Interface mutations in a minibinder designed against an Oscillospiraceae GIY-YIG nuclease family protein

The starting design is a helical minibinder of 91 residues, modelled with its second helix, its fourth helix and the intervening loops against a GIY-YIG nuclease family protein from Oscillospiraceae.

Target sequence: MARTEHQKELLAAYRERPITGAVCAVTDTVSGRTLLLASPNPAGQRNRFQFAVSTDMPLHPAMAADWRAHGGAAFTFTQLETLEKKPDQTDRQFQEELELLRDIWRERLAAEGKEFYR

Starting design: MSEEEKKEIAKKLAKKALEALEKGDNEKAFHLSIIVAAILDPEFELNEKDIEEMMKKKFFLPNENGSEEDYKDYLKENAEKMKEYLKKVVQ

This is the structural model for those sequences.
């Protein structure tokens, strides 16, 4: 029996797992300075952060002074806003949307007096 | 994957990362170290396909902030910390 259009749509939805990206913030709780990241893989980004803390390798060179002065344990990793990738988006389109969202967050936080590592 | 399978894969990759450090390929060593850490982190549920995809992808330092030389210097300055971590994994 040939598959119906409905059956084909169901199979496609089952195979397409939602990809969730995020604007992530890594903040030094001592200085208040923040690094904003447009991450198409926030779990991987969190893993990188956890590795940095566990090895005492500053996550980013711009953080090195604060990291050495305050320690990696003083830093936090948070997701400011998540964004689901649509099935019709290319990876490049999704990345561009995440970068736009990060830039919007940067402007908001800057208006509130937040300082950034970049 | 079982815990034993995770440990075996992590050890193999850690050995490759140590070899990369000996050759001065600090970027490869760092990339492999991140994958090793992800395999061993109980908060990640990685399968073999996930690991293969991580091996293929360009590395995850947050965006450029300076020249390629600054990035190389960062990795060189932290190579000993990577080495200490990797040695513990191999043991």

On the binder's second helix, F30, S33, I34 and A37 gather around target F51, which binder Y85 also touches. On the fourth helix, Y74, N78, K81 and M82 meet target M57, and binder K81 forms a salt bridge with target D56. From the binder's loops, F44 rests against target A43 and N47, while P62 and N65 reach target H60. All structures and effects on binding described here are computed predictions, not laboratory measurements. Each candidate is made from the best design so far and compared with it.

1. The first candidate changes D to N at position 41 and outperforms the starting design in silico by a wide margin. In this binder loop, aspartate only grazes target N47 and Q50, whereas asparagine forms a hydrogen bond with Q50. The two side chains are similar in size, but the amide is neutral and can donate hydrogen bonds as well as accept them, which probably suits this polar patch. The mutation is carried forward.

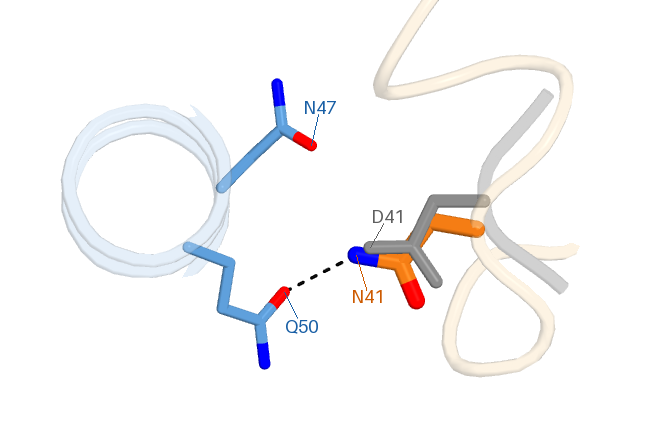
D to N at position 41, with the old side chain in gray, the new one in orange and target N47 and Q50 in blue. The close-ups each come from a single predicted structure, whose polar contacts are dashed; the text counts only contacts that most of the models share.

2. Changing F to Y at position 59 is predicted to be harmless but brings no gain. This loop phenylalanine has no consistent partner on the target, and tyrosine merely brushes target G44. The added hydroxyl seems to find little to do, and the binder keeps F59.

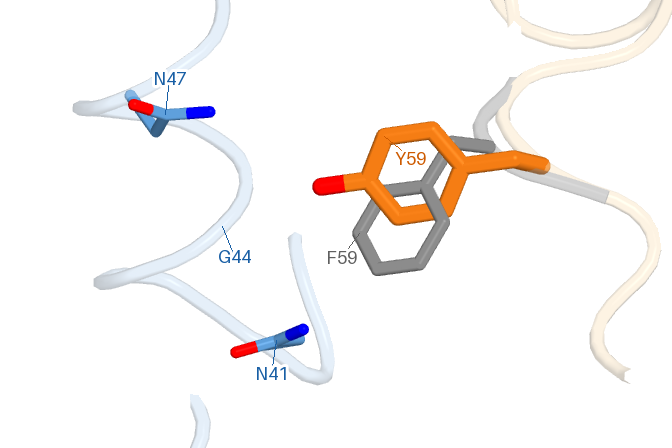
F to Y at position 59, shown with target N41, G44 and N47.

3. The mutation D to E at position 70, in the fourth helix, is predicted to be helpful. Aspartate makes no lasting contact, but glutamate lies against target P61 and forms a salt bridge with target R118. Its extra methylene group plausibly brings the same charge within reach. Binder E64 also gains contact with target L37 and a backbone hydrogen bond to target H60, while binder F30 leaves target R48. The mutation is kept.

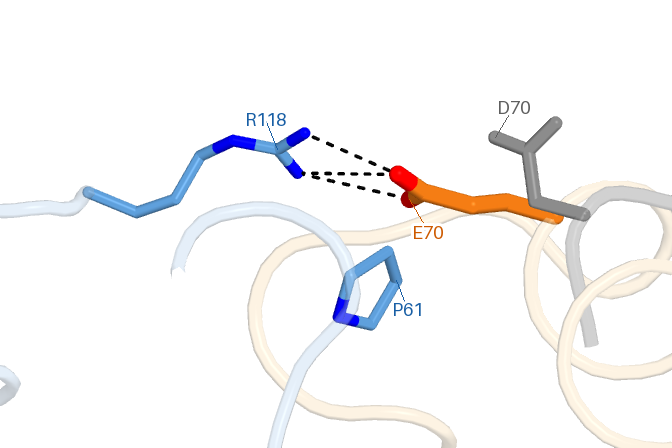
D to E at position 70, shown with target P61 and R118.

4. A candidate combining I to L at position 34 with F to I at position 60 outperforms the best design so far in silico. In the second helix, leucine keeps isoleucine's backbone hydrogen bond to target N47 and its packing against target R48 and F51. Loop position 60 has no stable contact immediately before or after the change. Nearby, binder E64 gains packing against target L35 and H60, and binder N63 takes over its backbone bond to H60. This comparison cannot divide the credit, and both mutations are carried forward.

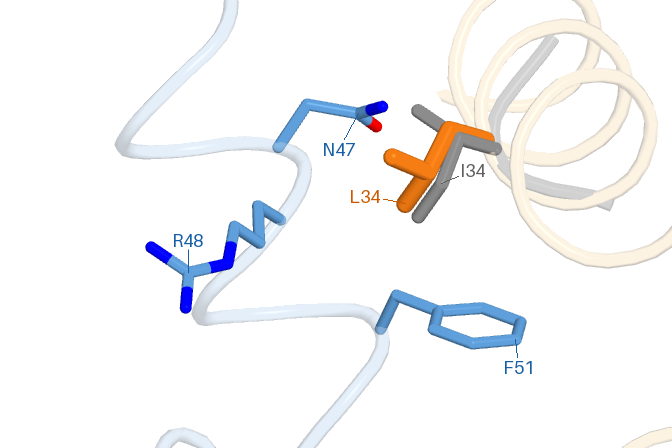
I to L at position 34, shown with target N47, R48 and F51.

5. Together, L to S at position 34 and E to R at position 43 are predicted to be very harmful. Serine still touches target N47 and R48 but loses F51 and the backbone bond to N47. In the loop, arginine gives up glutamate's hydrogen bond to target Q50. The binder shifts, and its N41 and F44 lose their contacts too. Lost hydrophobic bulk and lost hydrogen bonding may both contribute, and neither mutation is kept.

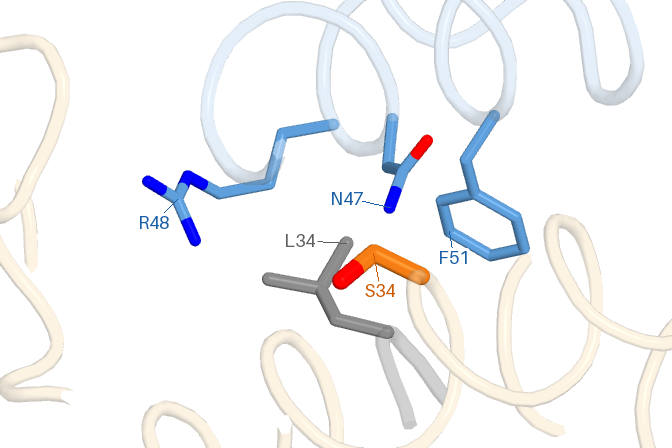
L to S at position 34, shown with target N47, R48 and F51.

6. With Y to Q at position 85, the candidate underperforms severely in silico. Tyrosine in the fourth helix contacts target F51 and T55, while glutamine holds only T55, and the binder changes position. The aromatic ring probably covers F51 in a way that a flexible polar side chain cannot, so tyrosine stays.

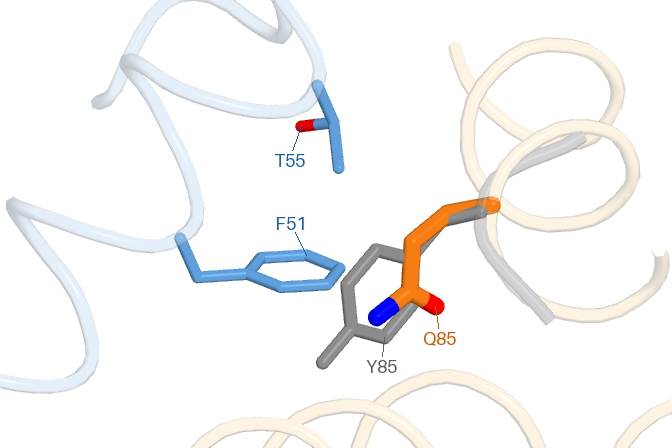
Y to Q at position 85, shown with target F51 and T55.

7. The mutation N to L at position 78 is predicted to be harmful. Both residues touch target M57 from the fourth helix, so the loss has no obvious local cause, especially as leucine usually suits a methionine neighbour. Among several changes elsewhere, binder F30 leaves target M57 and binder N63 loses its bond to target H60. Asparagine is retained.

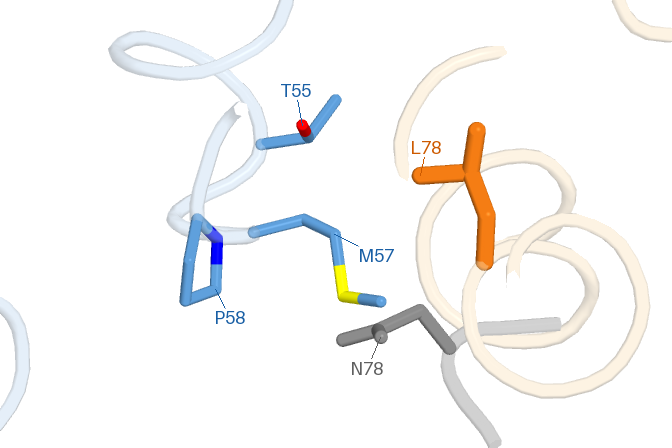
N to L at position 78, shown with target T55, M57 and P58.

8. A candidate carrying E to L at position 64 underperforms in silico. The loop glutamate lies against target L35, L37 and H60 and forms a salt bridge with target R48, whereas leucine keeps only H60. The charge pair may hold the side chain where it can pack, which would explain why a more hydrophobic residue loses hydrophobic partners. The mutation is dropped.

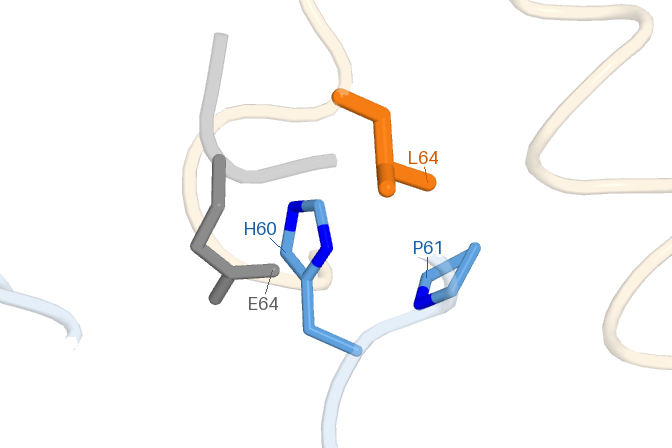
E to L at position 64, with the old binder laid onto the new pose beside target H60 and P61.

9. Pairing A to V at position 37 with Y to F at position 74 is predicted to be harmful. Valine in the second helix keeps target F51 and adds Q50, but binder N41 and E43 both lose their hydrogen bonds to Q50. Phenylalanine in the fourth helix keeps tyrosine's packing and adds target M57, yet lacks the hydroxyl that bonds to the backbone of target P58. Crowding at Q50, the missing hydroxyl or both could be responsible, and the pair is set aside.

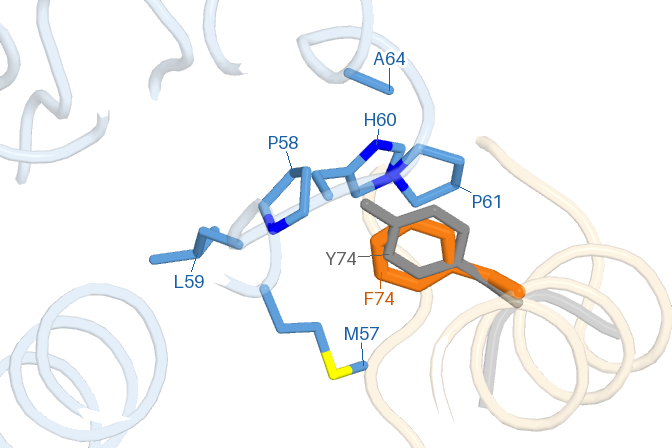
Y to F at position 74, shown with target M57, P58, L59, H60, P61 and A64.

10. Reverting L to I at position 34, with binder I60 still in place, gives a candidate that underperforms in silico. Both isomers contact target N47, R48 and F51, but binder P62, N63 and E64 lose contacts with target R48, H60 and L35, respectively. This comparison supports a contribution from leucine itself, perhaps because its branching better accommodates the packing around target R48. Leucine stays.

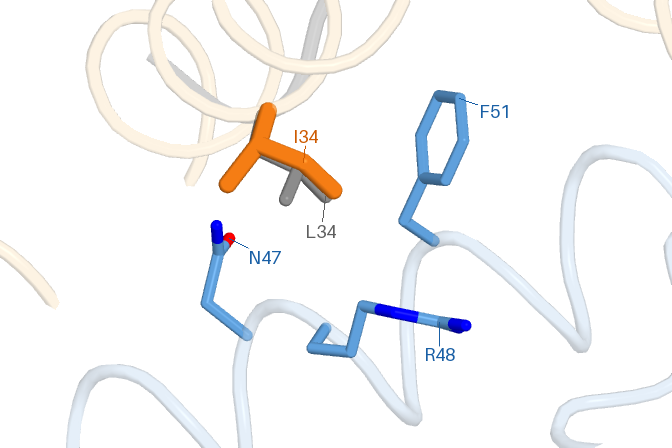
L to I at position 34, shown with target N47, R48 and F51.

11. Changing A to L at position 38 is predicted to be harmful. Alanine in the second helix makes a backbone hydrogen bond to target N47, and leucine replaces it with simple packing. The larger side chain may keep N47 away from the binder's backbone, and alanine is retained.

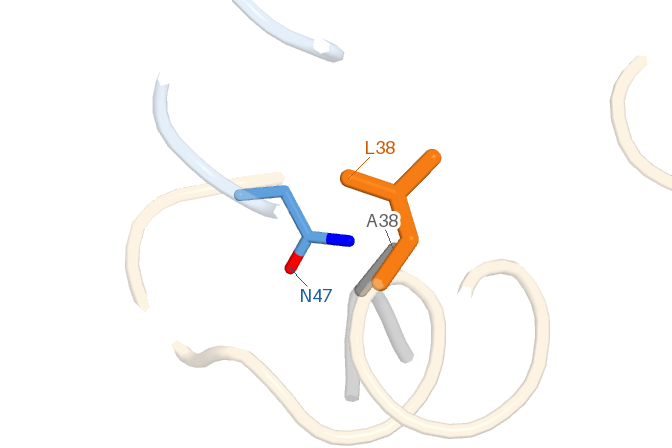
A to L at position 38, shown with target N47.

12. The candidate with D to S at position 50 and N to R at position 78 underperforms by a wide margin in silico. Position 50, in the third helix, has no regular target contact with either residue. Arginine still touches target M57, but the binder shifts, and its F30, F44 and N63 lose contacts with target M57, A43 and H60, respectively. The long, charged arginine is the likelier cause, though its effect is not isolated. Neither mutation is kept.

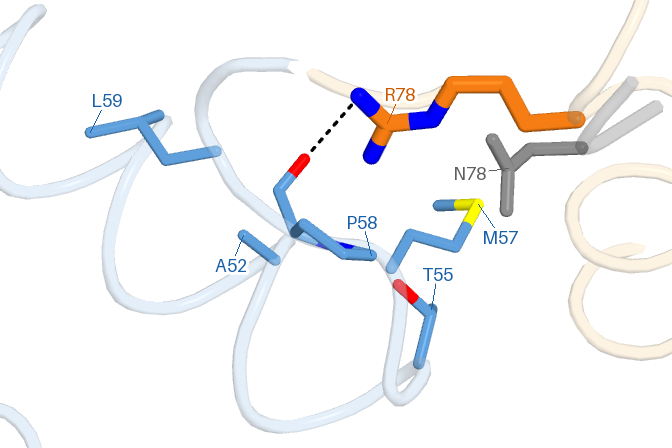
N to R at position 78, shown with target A52, T55, M57, P58 and L59.

13. On its own, N to D at position 78 is predicted to be very harmful. Contact with target M57 persists, but binder N63 and E64 lose their hold on target H60, and E64 exchanges its salt bridge with target R48 for one with R102. Since aspartate closely matches asparagine in shape, charge beside the nonpolar M57 is a plausible problem. Leucine also fares worse here, so neutrality alone seems insufficient, and asparagine stays.

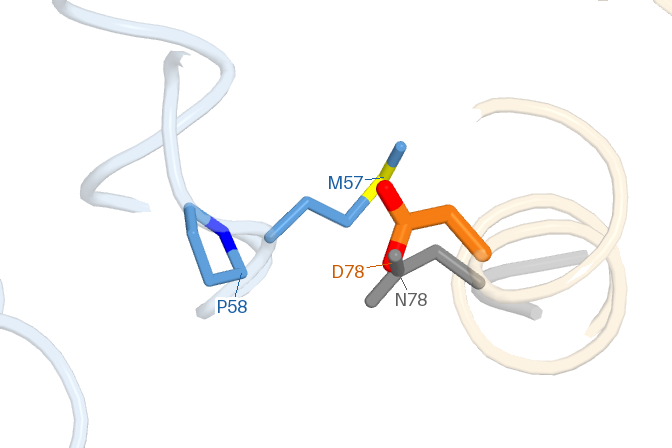
N to D at position 78, shown with target M57 and P58.

14. Combining L to I at position 34 with P to G at position 62 yields a candidate that underperforms severely in silico. Isoleucine keeps target R48 and F51 but loses the backbone bond to N47, and glycine loses proline's contact with R48. The binder shifts, and its E64 no longer pairs with target R48. The penalty exceeds that of isoleucine alone, suggesting that glycine adds harm, perhaps by loosening the loop. Both mutations are dropped.

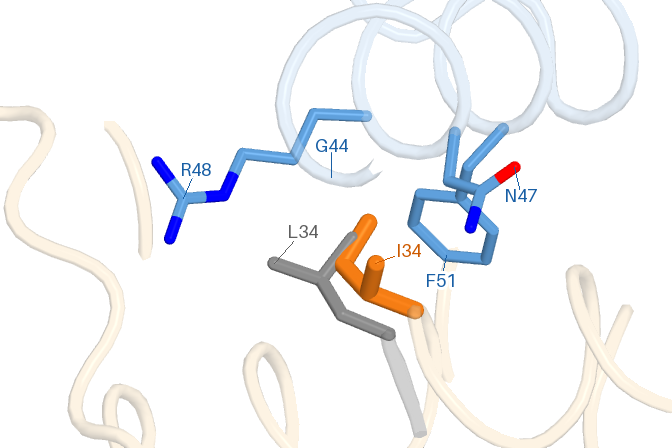
L to I at position 34, shown with target G44, N47, R48 and F51.

15. The mutation N to D at position 65 is predicted to be harmless, leaving the design about level. The loop asparagine only skims target R102 and R118, while aspartate forms a salt bridge with R102. The cost of removing water from the charges may offset their attraction, and the mutation is not adopted.

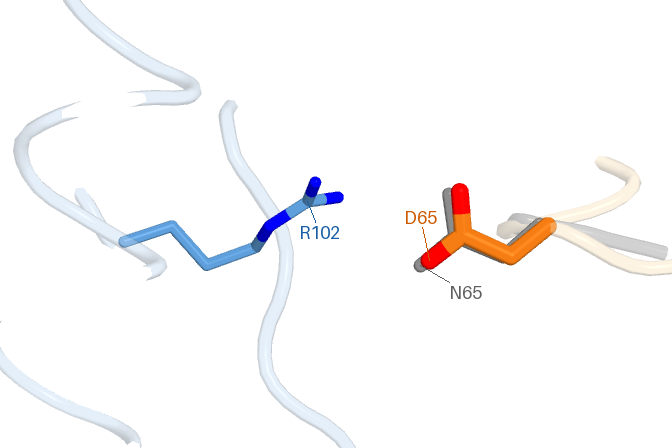
N to D at position 65, shown with target R102.

16. With K to R at position 81, the candidate roughly matches the best design so far in silico. From the fourth helix, both residues bond to the backbone of target D56 and touch target M57, which may explain the tolerance. Arginine, however, loses the packing against D56 and approaches the like charge of target R68. Lysine is retained.

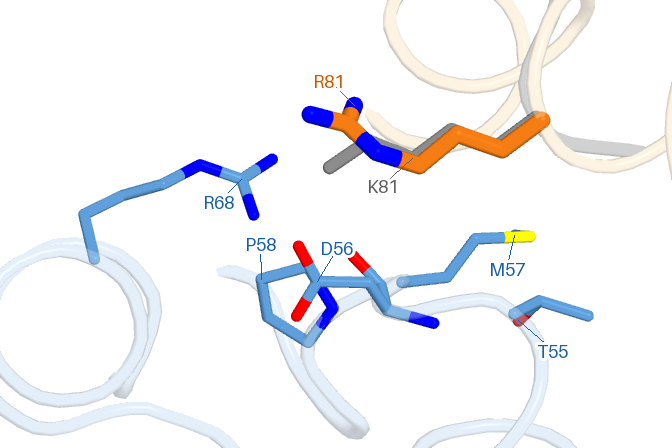
K to R at position 81, shown with target T55, D56, M57, P58 and R68.

17. Introducing A to I at position 38 together with E to D at position 45 is predicted to be very harmful. Like leucine, isoleucine touches target N47 without alanine's backbone bond, while neither residue at loop position 45 consistently meets the target. Binder E43 and N63 also lose their bonds to target Q50 and H60, respectively. Excess bulk at position 38 would fit both substitutions there, although a role for position 45 cannot be excluded. The pair is discarded.

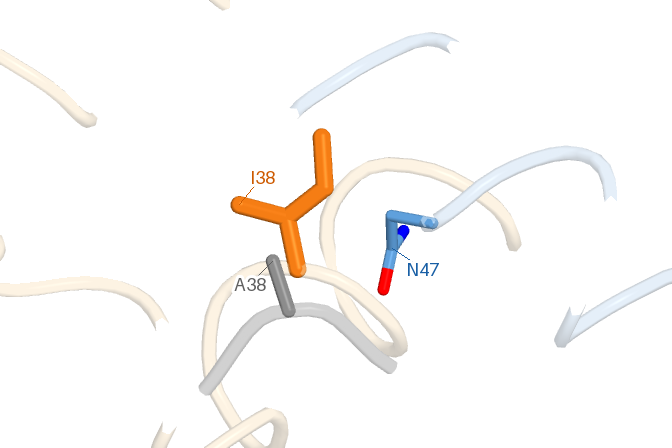
A to I at position 38, shown with target N47.

18. A candidate with E to W at position 64 underperforms in silico. Tryptophan rests on target H60 and P61 but gives up L35, L37 and the salt bridge with R48. Binder E70 loses target P61, and binder Y71 loses hydrogen bonds to target R48 and the backbone of target L59. As with leucine, the missing charge probably matters, and the large ring may also displace its neighbours. Glutamate stays.

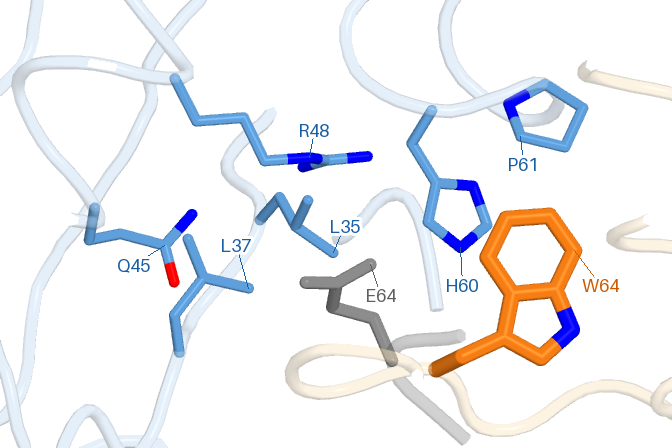
E to W at position 64, shown with target L35, L37, Q45, R48, H60 and P61.

The best design overall is candidate 4, which carries I to L at position 34, D to N at position 41, F to I at position 60 and D to E at position 70. It far outperforms the starting design in silico, and its interface is predicted with confidence.

Final design: MSEEEKKEIAKKLAKKALEALEKGDNEKAFHLSLIVAAILNPEFELNEKDIEEMMKKKFILPNENGSEEEYKDYLKENAEKMKEYLKKVVQ

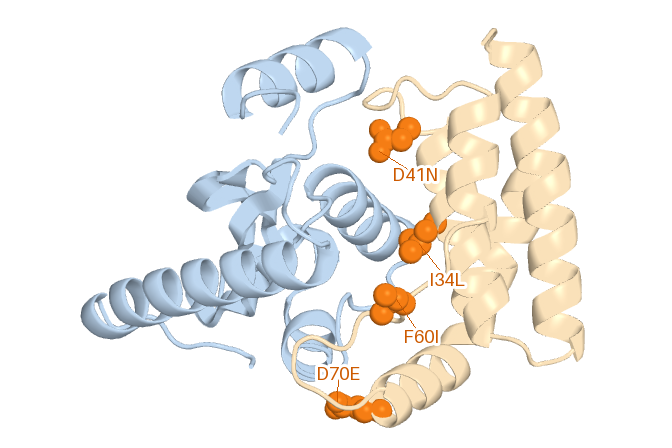
The whole final complex, with the target in pale blue, the binder in pale orange and the side chains that differ from the start as orange spheres.

Against this target, the predictions favor hydrophobic cover for F51, supplied by leucine at binder position 34 and tyrosine at 85, alongside binder F30, S33 and A37. At the neighbouring target residues N47 and Q50 they favor hydrogen bonds, with a small alanine at binder position 38, a neutral amide at 41 and, less certainly, glutamate at 43.

Along the target loop from D56 to P61, the favored binder has asparagine at 78, lysine or arginine at 81, and tyrosines at 71 and 74 that bond to the target backbone, although neither tyrosine is tested alone. Glutamates at binder positions 64 and 70 combine packing with salt bridges to target R48 and R118, respectively, and binder P62 probably steadies its own loop.

The predictions argue against bulk at binder position 38, aspartate or leucine at 78, hydrophobic replacements at 64 and loss of packing on target F51. An added contact is not sufficient in itself, as the salt bridge from position 65 shows, and the favored mutations are those that extend the modelled interface while largely preserving its hydrogen bonds and packing.